The target is a DUF5076 domain-containing protein from Sphingomonadales.

Target sequence: MSTPAHPGEISLEDGDVLIADAAEVARIWITNNGGASVWIAAHLLEDPTVFGYLMADTIRHAARAYAGTWAIGEDAALQAIVDGLGRQLREQFGAIETIQEGKLN

Starting minibinder: MRSKILFIIKKKENGKTYKEIAAIEYVLKNGKRFTAYILLKLEKDEEKGILRLQIRIFIKFLN

The two are predicted to dock like this:
């Protein structure tokens, strides 16, 4: 047999076994010297509220990763992520509201 | 909607790479279920000054 290990063995590098029958709905790539790349398959998960729940869970896991990578508390990492999210969304909503109010004039 | 964590697998390699796979089951208001797999990878290469965060999210609908 040409398998490198036992059939059905699950590893973090080969998460493909876990996702074999799953569809990718989001991919996020961030670097400290580049921007962010975001790809979302909105047609696979049509309810944006459910997408919001997925993002909240993702943020909690990201906080754990930051705490494990940098010597900071998990709660502090979570608060920083939530703060950044809130600031960015408020800026976007402000721009949207300004455009909408101009049209209502 | 209800959700629960099915499992989490974590691995940290040589202080450079953190990987996590989280499986979460969601139950929608109409009773349908799906599992989300959140794959997270954080890479640090201090020689090149690179920090990369990669997130991939997969869903699988269940009966």
């Amino acid at each position: 047999m040409s398998t490198p290990a036992h059939p059905g063995e699950i590893s973090l590098e080969d998460g493909d076994v876990l996702i074999a029958d799953a569809a990718e709905v989001a991919r996020i790539w961030i670097t400290n010297n580049g921007g962010a790349s975001v790809w979302i398959a909105a047609h696979l998960l049509e309810d944006p509220t459910v997408f919001g729940y997925l993002m909240a869970d993702t943020i909690r896991h990201a906080a754990r990763a930051y705490a494990g990578t940098w010597a900071i508390g998990e709660d502090a990492a979570l608060q920083a992520i939530v703060d950044g999210l809130g600031r960015q969304l408020r800026e976007q909503f402000g721009a949207i509201e300004t455009i909408q109010e101009g049209k209502l004039n | 909607m209800r959700s629960k964590i099915l499992f989490i697998i974590k691995k940290k390699e040589n202080g450079k790479t953190y990987k996590e796979i989280a499986a979460i089951e969601y139950v929608l208001k109409n009773g349908k279920r799906f599992t989300a797999y959140i794959l997270l990878k954080l890479e640090k290469d201090e020689e090149k000054g690179i920090l990369r965060l990669q997130i991939r999210i997969f869903i699988k609908f269940l009966n």

All structures and effects described here are model predictions, and none has been checked by experiment.

The first mutant combined Lys19Ile, Val27Thr, Leu42Met and Glu46Lys in the binder. Predicted binding improved, and it became the baseline. Leu42 had rested on the target's helical Ala65 and Thr69, and the longer, flexible methionine also reached Tyr66. Position 19 lost its contact with target Leu12, while 27 and 46 had no lasting contact before or after. Better nonpolar coverage of the helix is a plausible explanation, although the four mutations were not separated.

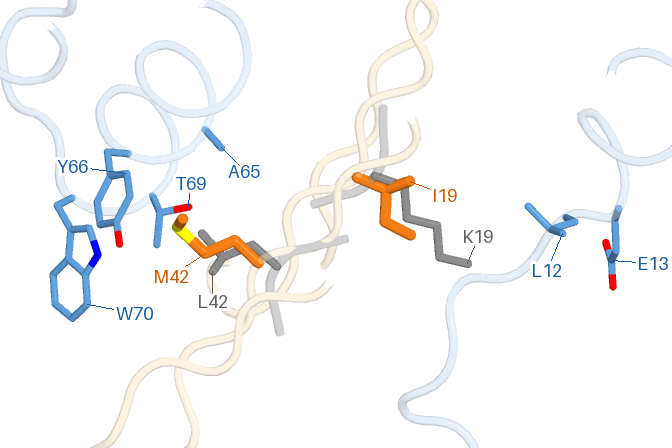
Leu42Met and Lys19Ile near target Leu12, Ala65, Tyr66 and Thr69, with old side chains gray, new ones orange and target residues blue. These views use one predicted model apiece and draw its polar contacts as dashes; some don't hold up in repeat predictions, and the text doesn't count them.

Adding Lys12Glu, Leu40Ile and Ile59Val improved predicted binding again, so these were carried forward too. Position 12 gave up a hydrogen bond to the backbone of target Gly68, and position 40 shifted from target Ala62 and Ala65 to His61 and Ala62. Val59, in the binder's fourth strand, kept the backbone hydrogen bond to target Ala23 and the contact with Val25. These small changes do not readily explain the gain.

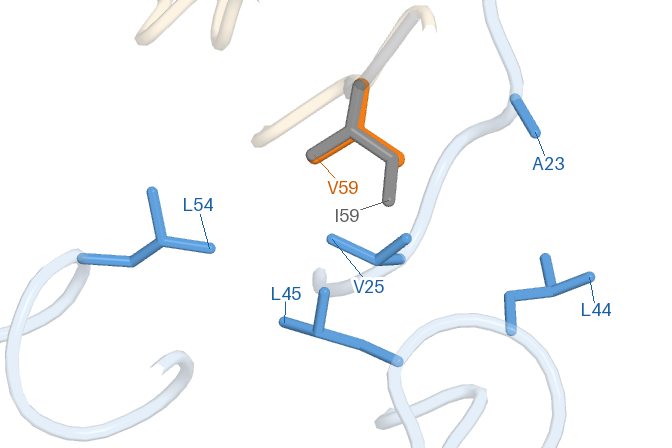
Ile59Val with target Ala23, Val25, Leu44, Leu45 and Leu54.

With Lys10Gln, Tyr18Asn, Met42Val and Leu53Tyr, predicted binding was greatly reduced. The binder's Tyr18 had covered target Arg64, Ala65 and Gly68, whereas asparagine only grazed Thr69. Valine at 42 retained just target Thr69, and tyrosine at 53 kept its backbone pairing with target Ile30 but moved its side-chain contact to Tyr66. Lost helix coverage probably outweighed any relief from removing Lys10's positive charge beside target Arg64.

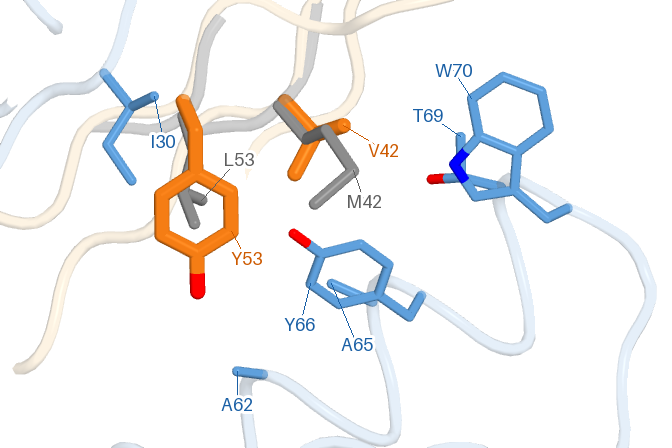
Leu53Tyr and Met42Val with target Ile30, Ala65, Tyr66 and Thr69.

Leu28Ile with Arg56Met reduced predicted binding. Either side chain at 28 touched target Val50, so the clearer change was at 56, in the fourth strand. Arginine had formed salt bridges with target Glu9 and Glu24, while methionine merely lay against Arg27. Those bridges seem to have been worth having despite the like charge nearby.

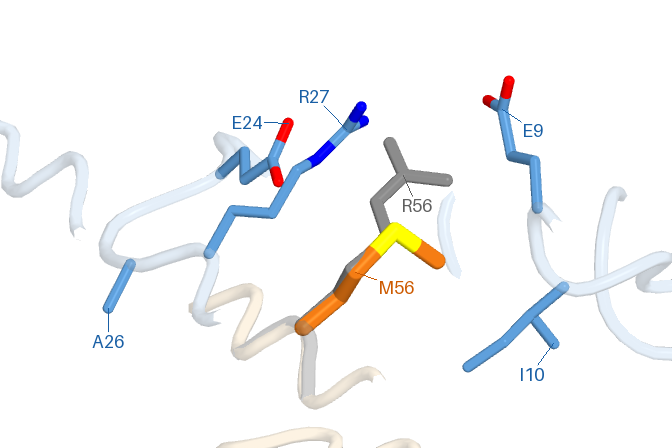
Arg56Met with target Glu9, Glu24 and Arg27.

Ile8Pro, Leu51Ile and Ile55Pro sharply reduced predicted binding, and no reliable complex emerged. In the baseline, Ile8 touched target His61, Leu51 touched Trp70, and Ile55 paired its backbone with Ile28 while contacting Thr58. Proline has no amide hydrogen and fits poorly in strands, so it may have disrupted both the binder's sheet and its pairing with the target.

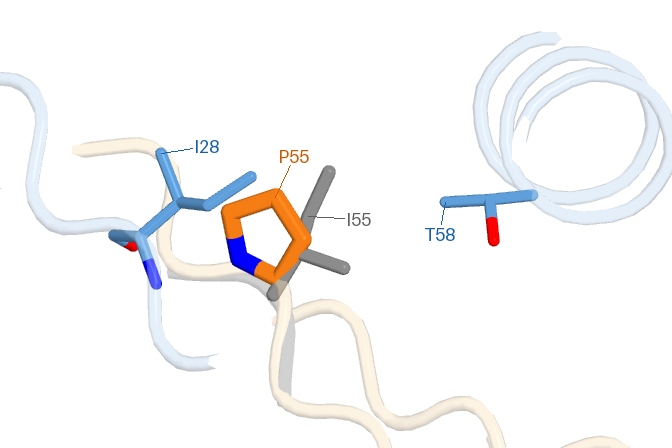
Ile55Pro with target Ile28 and Thr58.

Predicted binding also fell steeply with Glu20Gln, Arg52Lys and Ile57Thr. Neutral glutamine could not keep the salt bridge from Glu20, in the second strand, to target Arg64, and Lys52 had only a weak hold on target Thr31. Thr57 preserved the backbone hydrogen bonds to target Val25 and Ala26 but lost isoleucine's packing against them. Strand pairing alone was apparently not enough.

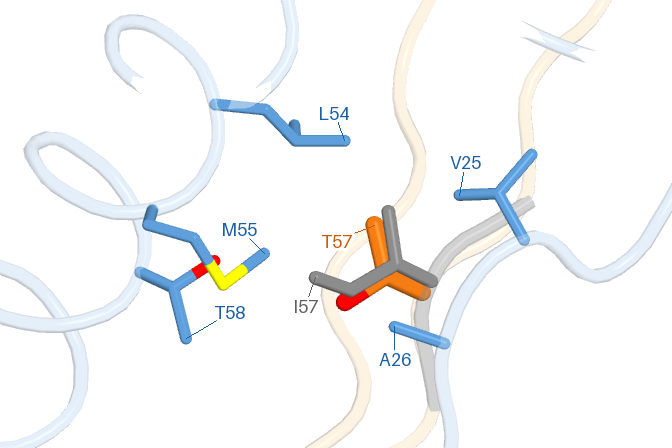
Ile57Thr with target Val25, Ala26, Leu54, Met55 and Thr58.

The combination of Phe7His, Ile21Leu and Ala22Phe greatly reduced predicted binding. Position 7 moved from target Leu18 to Ile10, and position 21 left target Leu12. Phe22 touched target His61 as alanine had, but the binder's Ile8 lost that histidine and its Tyr18 lost Arg64 and Gly68. The bulky ring may have crowded the sheet away from the helix.

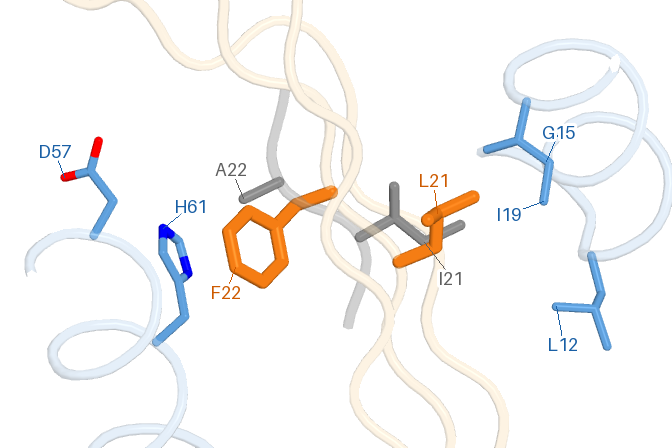
Ile21Leu and Ala22Phe with target Leu12, Gly15, Asp57 and His61.

Ile19Trp and Gln54Lys gave reduced predicted binding. Tryptophan settled against target Leu12, which isoleucine had only brushed, and lysine lay on target Trp29 as glutamine had. The contacts offer no clear reason for the decline.

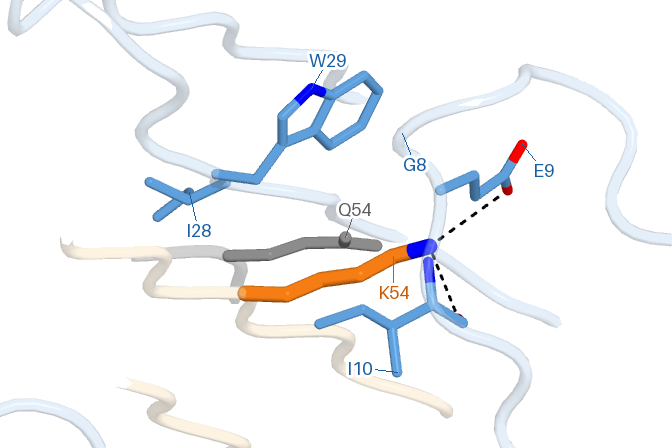
Gln54Lys with target Glu9, Ile10 and Trp29.

For Phe34Thr, Met42Tyr, Arg52Glu and Phe58Leu, predicted binding was much reduced, with no dependable placement of the binder. The original residues had touched separate parts of the target: Val50, the helix around Tyr66, Thr31, and the patch of Ile19, Ala23 and Glu24, respectively. The loss could not be traced to any one site.

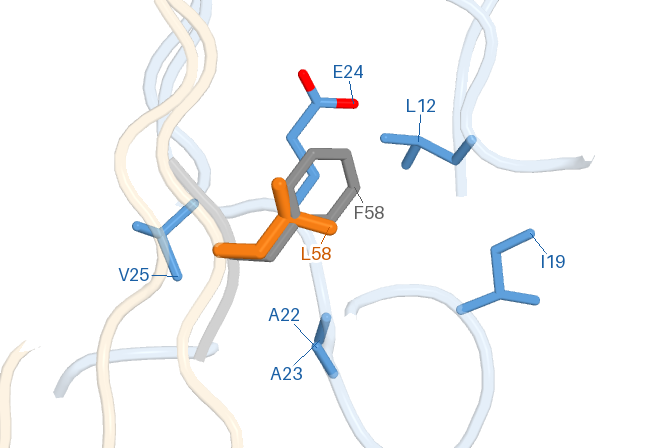
Phe58Leu with target Ile19, Ala22, Ala23 and Glu24.

Predicted binding was reduced by Ala36Leu, Ile57Met and Phe58His. Leu36 made firmer contact with target Leu54, and His58 added target Ala22 to phenylalanine's partners. Met57 traded its packing on target Val25 for Leu54, Met55 and Thr58, while the neighboring binder residue Ile55 lost its packing on Ile28 and Thr58. The longer side chains may have gained contacts at the expense of an existing fit.

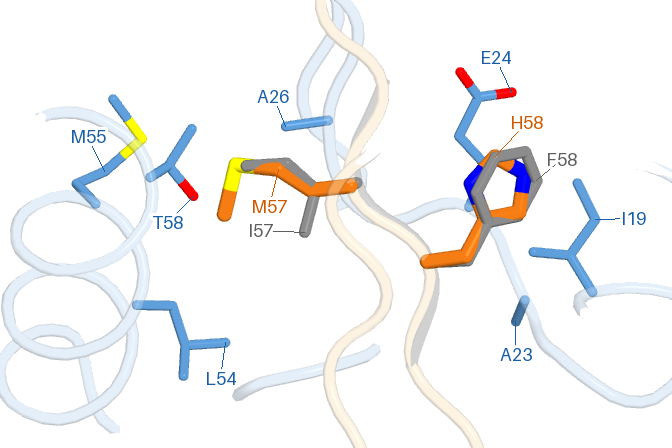
Ile57Met and Phe58His with target Ala23, Glu24, Ala26, Leu54, Met55 and Thr58.

A large reduction in predicted binding followed Glu20Gln, Leu28Ile, Leu53Met and Ile57Ala. The salt bridge to target Arg64 disappeared again, and Ile28 hardly reached target Val50. Met53 added target Tyr66, but Ala57 was left with only backbone bonds. As in the earlier Glu20Gln mutant, the charge at 20 and the packing at 57 went together, so either could be responsible.

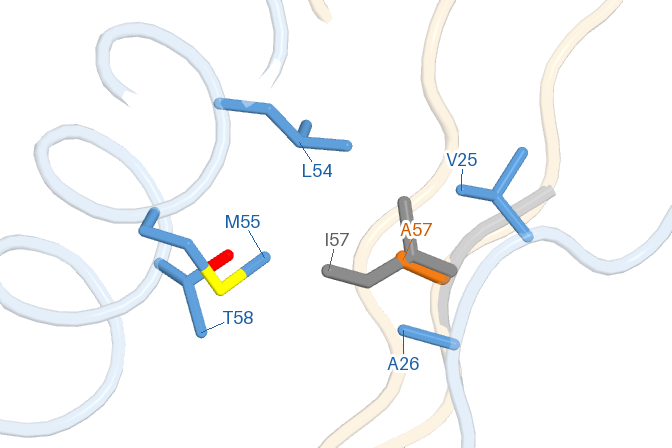
Ile57Ala with target Val25, Ala26, Leu54, Met55 and Thr58.

Tyr18Phe, Ile24Lys, Leu39Pro and Ile55Glu left predicted binding far lower and the binder's position uncertain. Tyr18 and Ile24 had lain along the target helix, and Leu39 had skimmed target Ile10. A proline in the third strand and a charge replacing Ile55's nonpolar contact with target Ile28 and Thr58 are likelier culprits than the missing hydroxyl at 18.

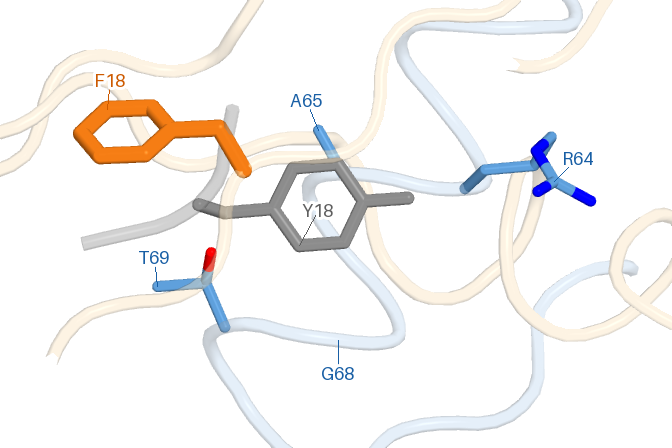
Tyr18Phe, laid onto the earlier design's pose, with target Arg64, Ala65, Gly68 and Thr69.

Phe7Tyr with Phe34Leu improved predicted binding, and this mutant became the baseline. Both sites actually lost contact: Tyr7 no longer held target Leu18, and Leu34 only brushed target Val50. Meanwhile, the binder's Tyr26 and Leu28 gained packing against target Tyr53. A smaller residue at 34 may have let the sheet settle there, but neither mutation was tried alone.

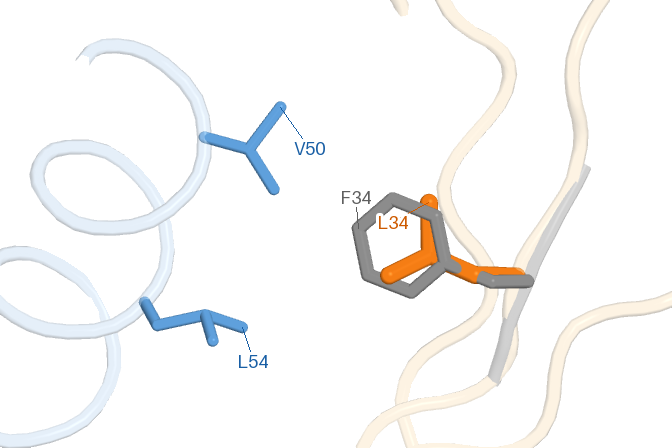
Phe34Leu with target Val50 and Leu54.

Against this baseline, Tyr18Leu and Ile38Gln strongly reduced predicted binding. Leu18 kept only target Ala65 from tyrosine's broad footprint. Gln38, in the third strand, hydrogen-bonded to the backbone of target Leu54 but lost isoleucine's contact with Thr58. The new bond probably could not repay the lost packing and the cost of partly burying a polar group.

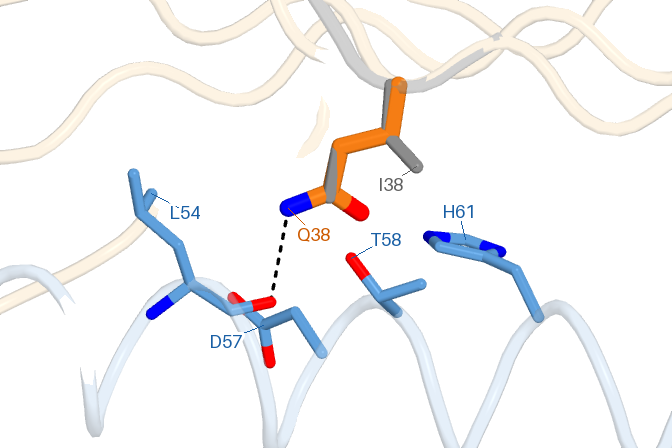
Ile38Gln with target Leu54, Asp57, Thr58 and His61.

Predicted binding dropped heavily with Lys11Arg, Leu39Phe, Met42Tyr and Leu51Lys. Arg11 scarcely reached target Asp14, while Phe39 extended from target Ile10 to Gly15 and Ile19. However, Tyr42 sat loosely on the helix, Lys51 lost leucine's contact with target Trp70, and the binder's Tyr18 lost its helix contacts. This suggests that the helix mattered more than the added contacts near the target's N-terminus.

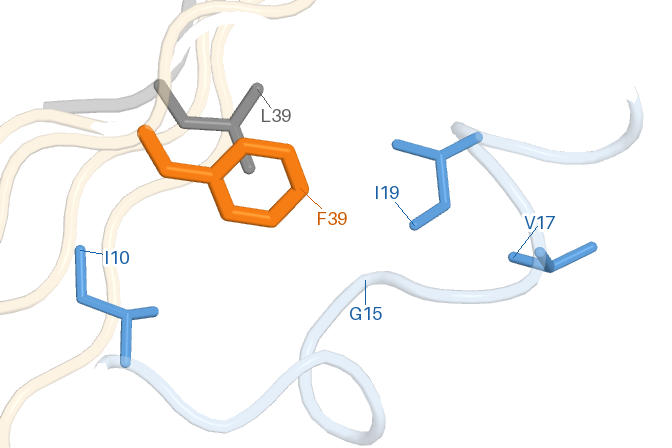
Leu39Phe with target Ile10, Gly15, Val17 and Ile19.

Glu20Tyr, Ile50Ser and Phe58Val reduced predicted binding. Tyr20 kept a hydrogen bond to target His61 and lay across His61, Arg64 and Ala65, but could not form the salt bridge. Position 50 remained marginal, and Val58 added target Leu12 and Ala22. Losing the charge pair with target Arg64 is a plausible cause, consistent with both glutamine mutants.

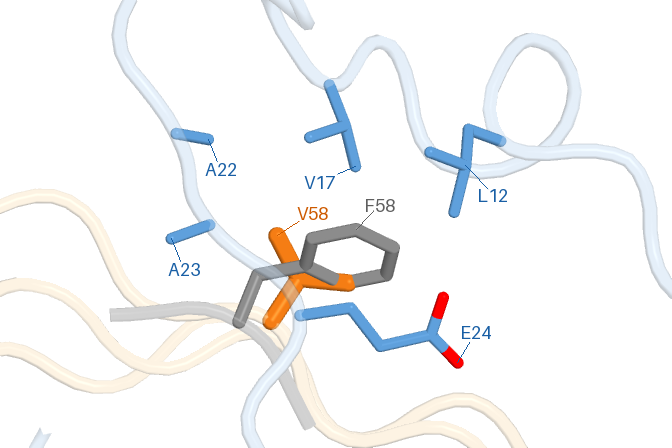
Phe58Val with target Leu12, Ala22, Ala23 and Glu24.

With Lys10Asp, Ile21Trp and Arg56Lys, predicted binding was reduced. Asp10 turned a like-charge encounter with target Arg64 into a salt bridge, although the binder's Tyr18 lost its packing on that arginine. Trp21 made only glancing contacts. Lys56 bridged to target Glu9 in place of Glu24 and no longer lay on Arg27, so arginine's longer reach may have mattered.

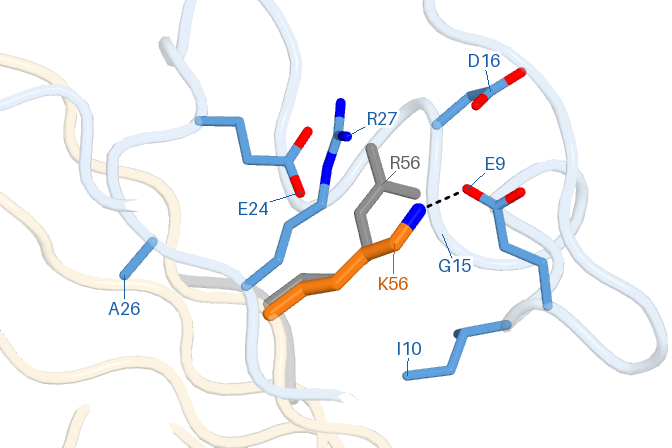
Arg56Lys with target Glu9, Glu24 and Arg27.

Met1Gln, Gln54His, Ile57Ala and Phe61Pro caused a large reduction in predicted binding. Gln1 stayed on target Tyr53, and His54 kept target Trp29 while adding Glu9. Ala57 touched target Leu54 but lost the packing on Val25 and Ala26, and Pro61 lost a faint contact with target Leu44 and Leu45. Because Glu20 was intact here, the result strengthened the case for isoleucine at 57, though the proline may also have hurt.

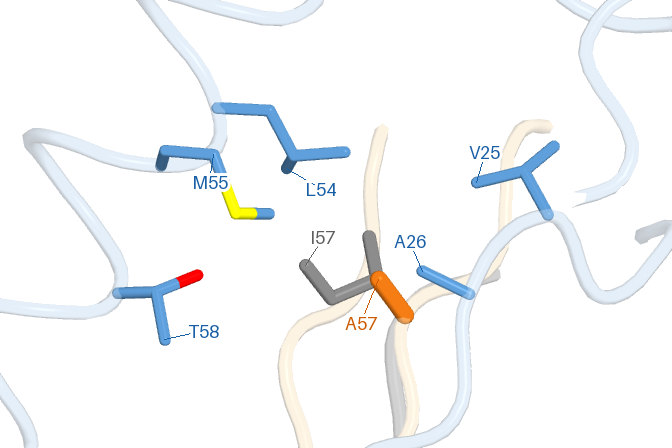
Ile57Ala with target Val25, Ala26, Leu54, Met55 and Thr58.

Tyr26Trp, Arg56Met and Val59Leu greatly reduced predicted binding. Trp26 kept the hydrogen bond to target Asp57 and spread onto Val50, while Leu59 added target Leu45 and Leu54. Met56 again gave up the salt bridge to target Glu24, and the binder's Leu28 lost target Tyr53. The missing charge, perhaps together with crowding, seems to have outweighed the extra nonpolar contact.

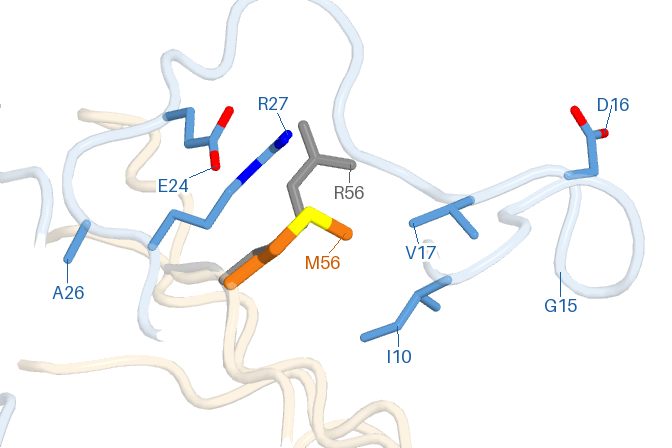
Arg56Met with target Ile10, Glu24 and Arg27.

The best design was therefore the baseline carrying Phe7Tyr, Lys12Glu, Lys19Ile, Val27Thr, Phe34Leu, Leu40Ile, Leu42Met, Glu46Lys and Ile59Val. Its predicted binding was much improved over the start, with a confidently modelled interface.

Final minibinder: MRSKILYIIKKEENGKTYIEIAAIEYTLKNGKRLTAYILIKMEKDKEKGILRLQIRIFVKFLN

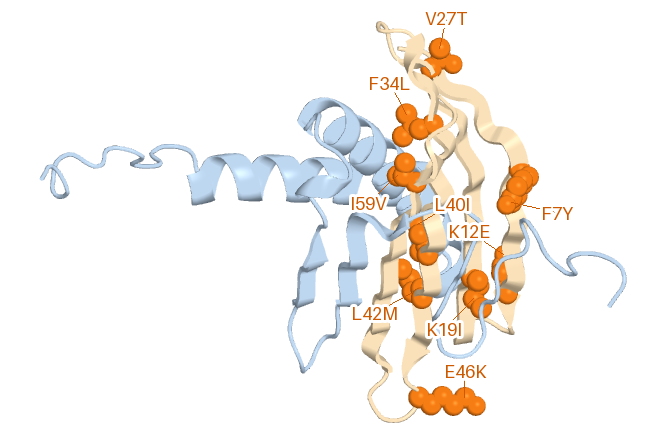
The whole final complex, with the target pale blue, the binder pale orange and side chains that differ from the start as orange spheres.

For this target, the predictions favor a binder that pairs one strand with the target's Ala23 to Ile30 segment and lays its sheet over the adjacent helix. Binder positions 53, 55, 57 and 59 carry the pairing, and the favored side chains there are aliphatic: leucine, isoleucine, isoleucine and valine. Over the helix, the predictions favor tyrosines at 18 and 26, a small residue at 22, nonpolar Leu28, Ile38 and Ile40, a flexible Met42, and Leu51 against target Trp70. They also favor an acid at binder position 20 for target Arg64 and an arginine at 56 for target Glu24.

The changes to avoid appear to be prolines in strands, polar or undersized replacements at the nonpolar sites, loss of either salt bridge, and bulk added just to make more contacts. Since every mutant carried several mutations, these preferences remain inferences, best supported where different combinations pointed the same way, as at binder positions 20, 56 and 57.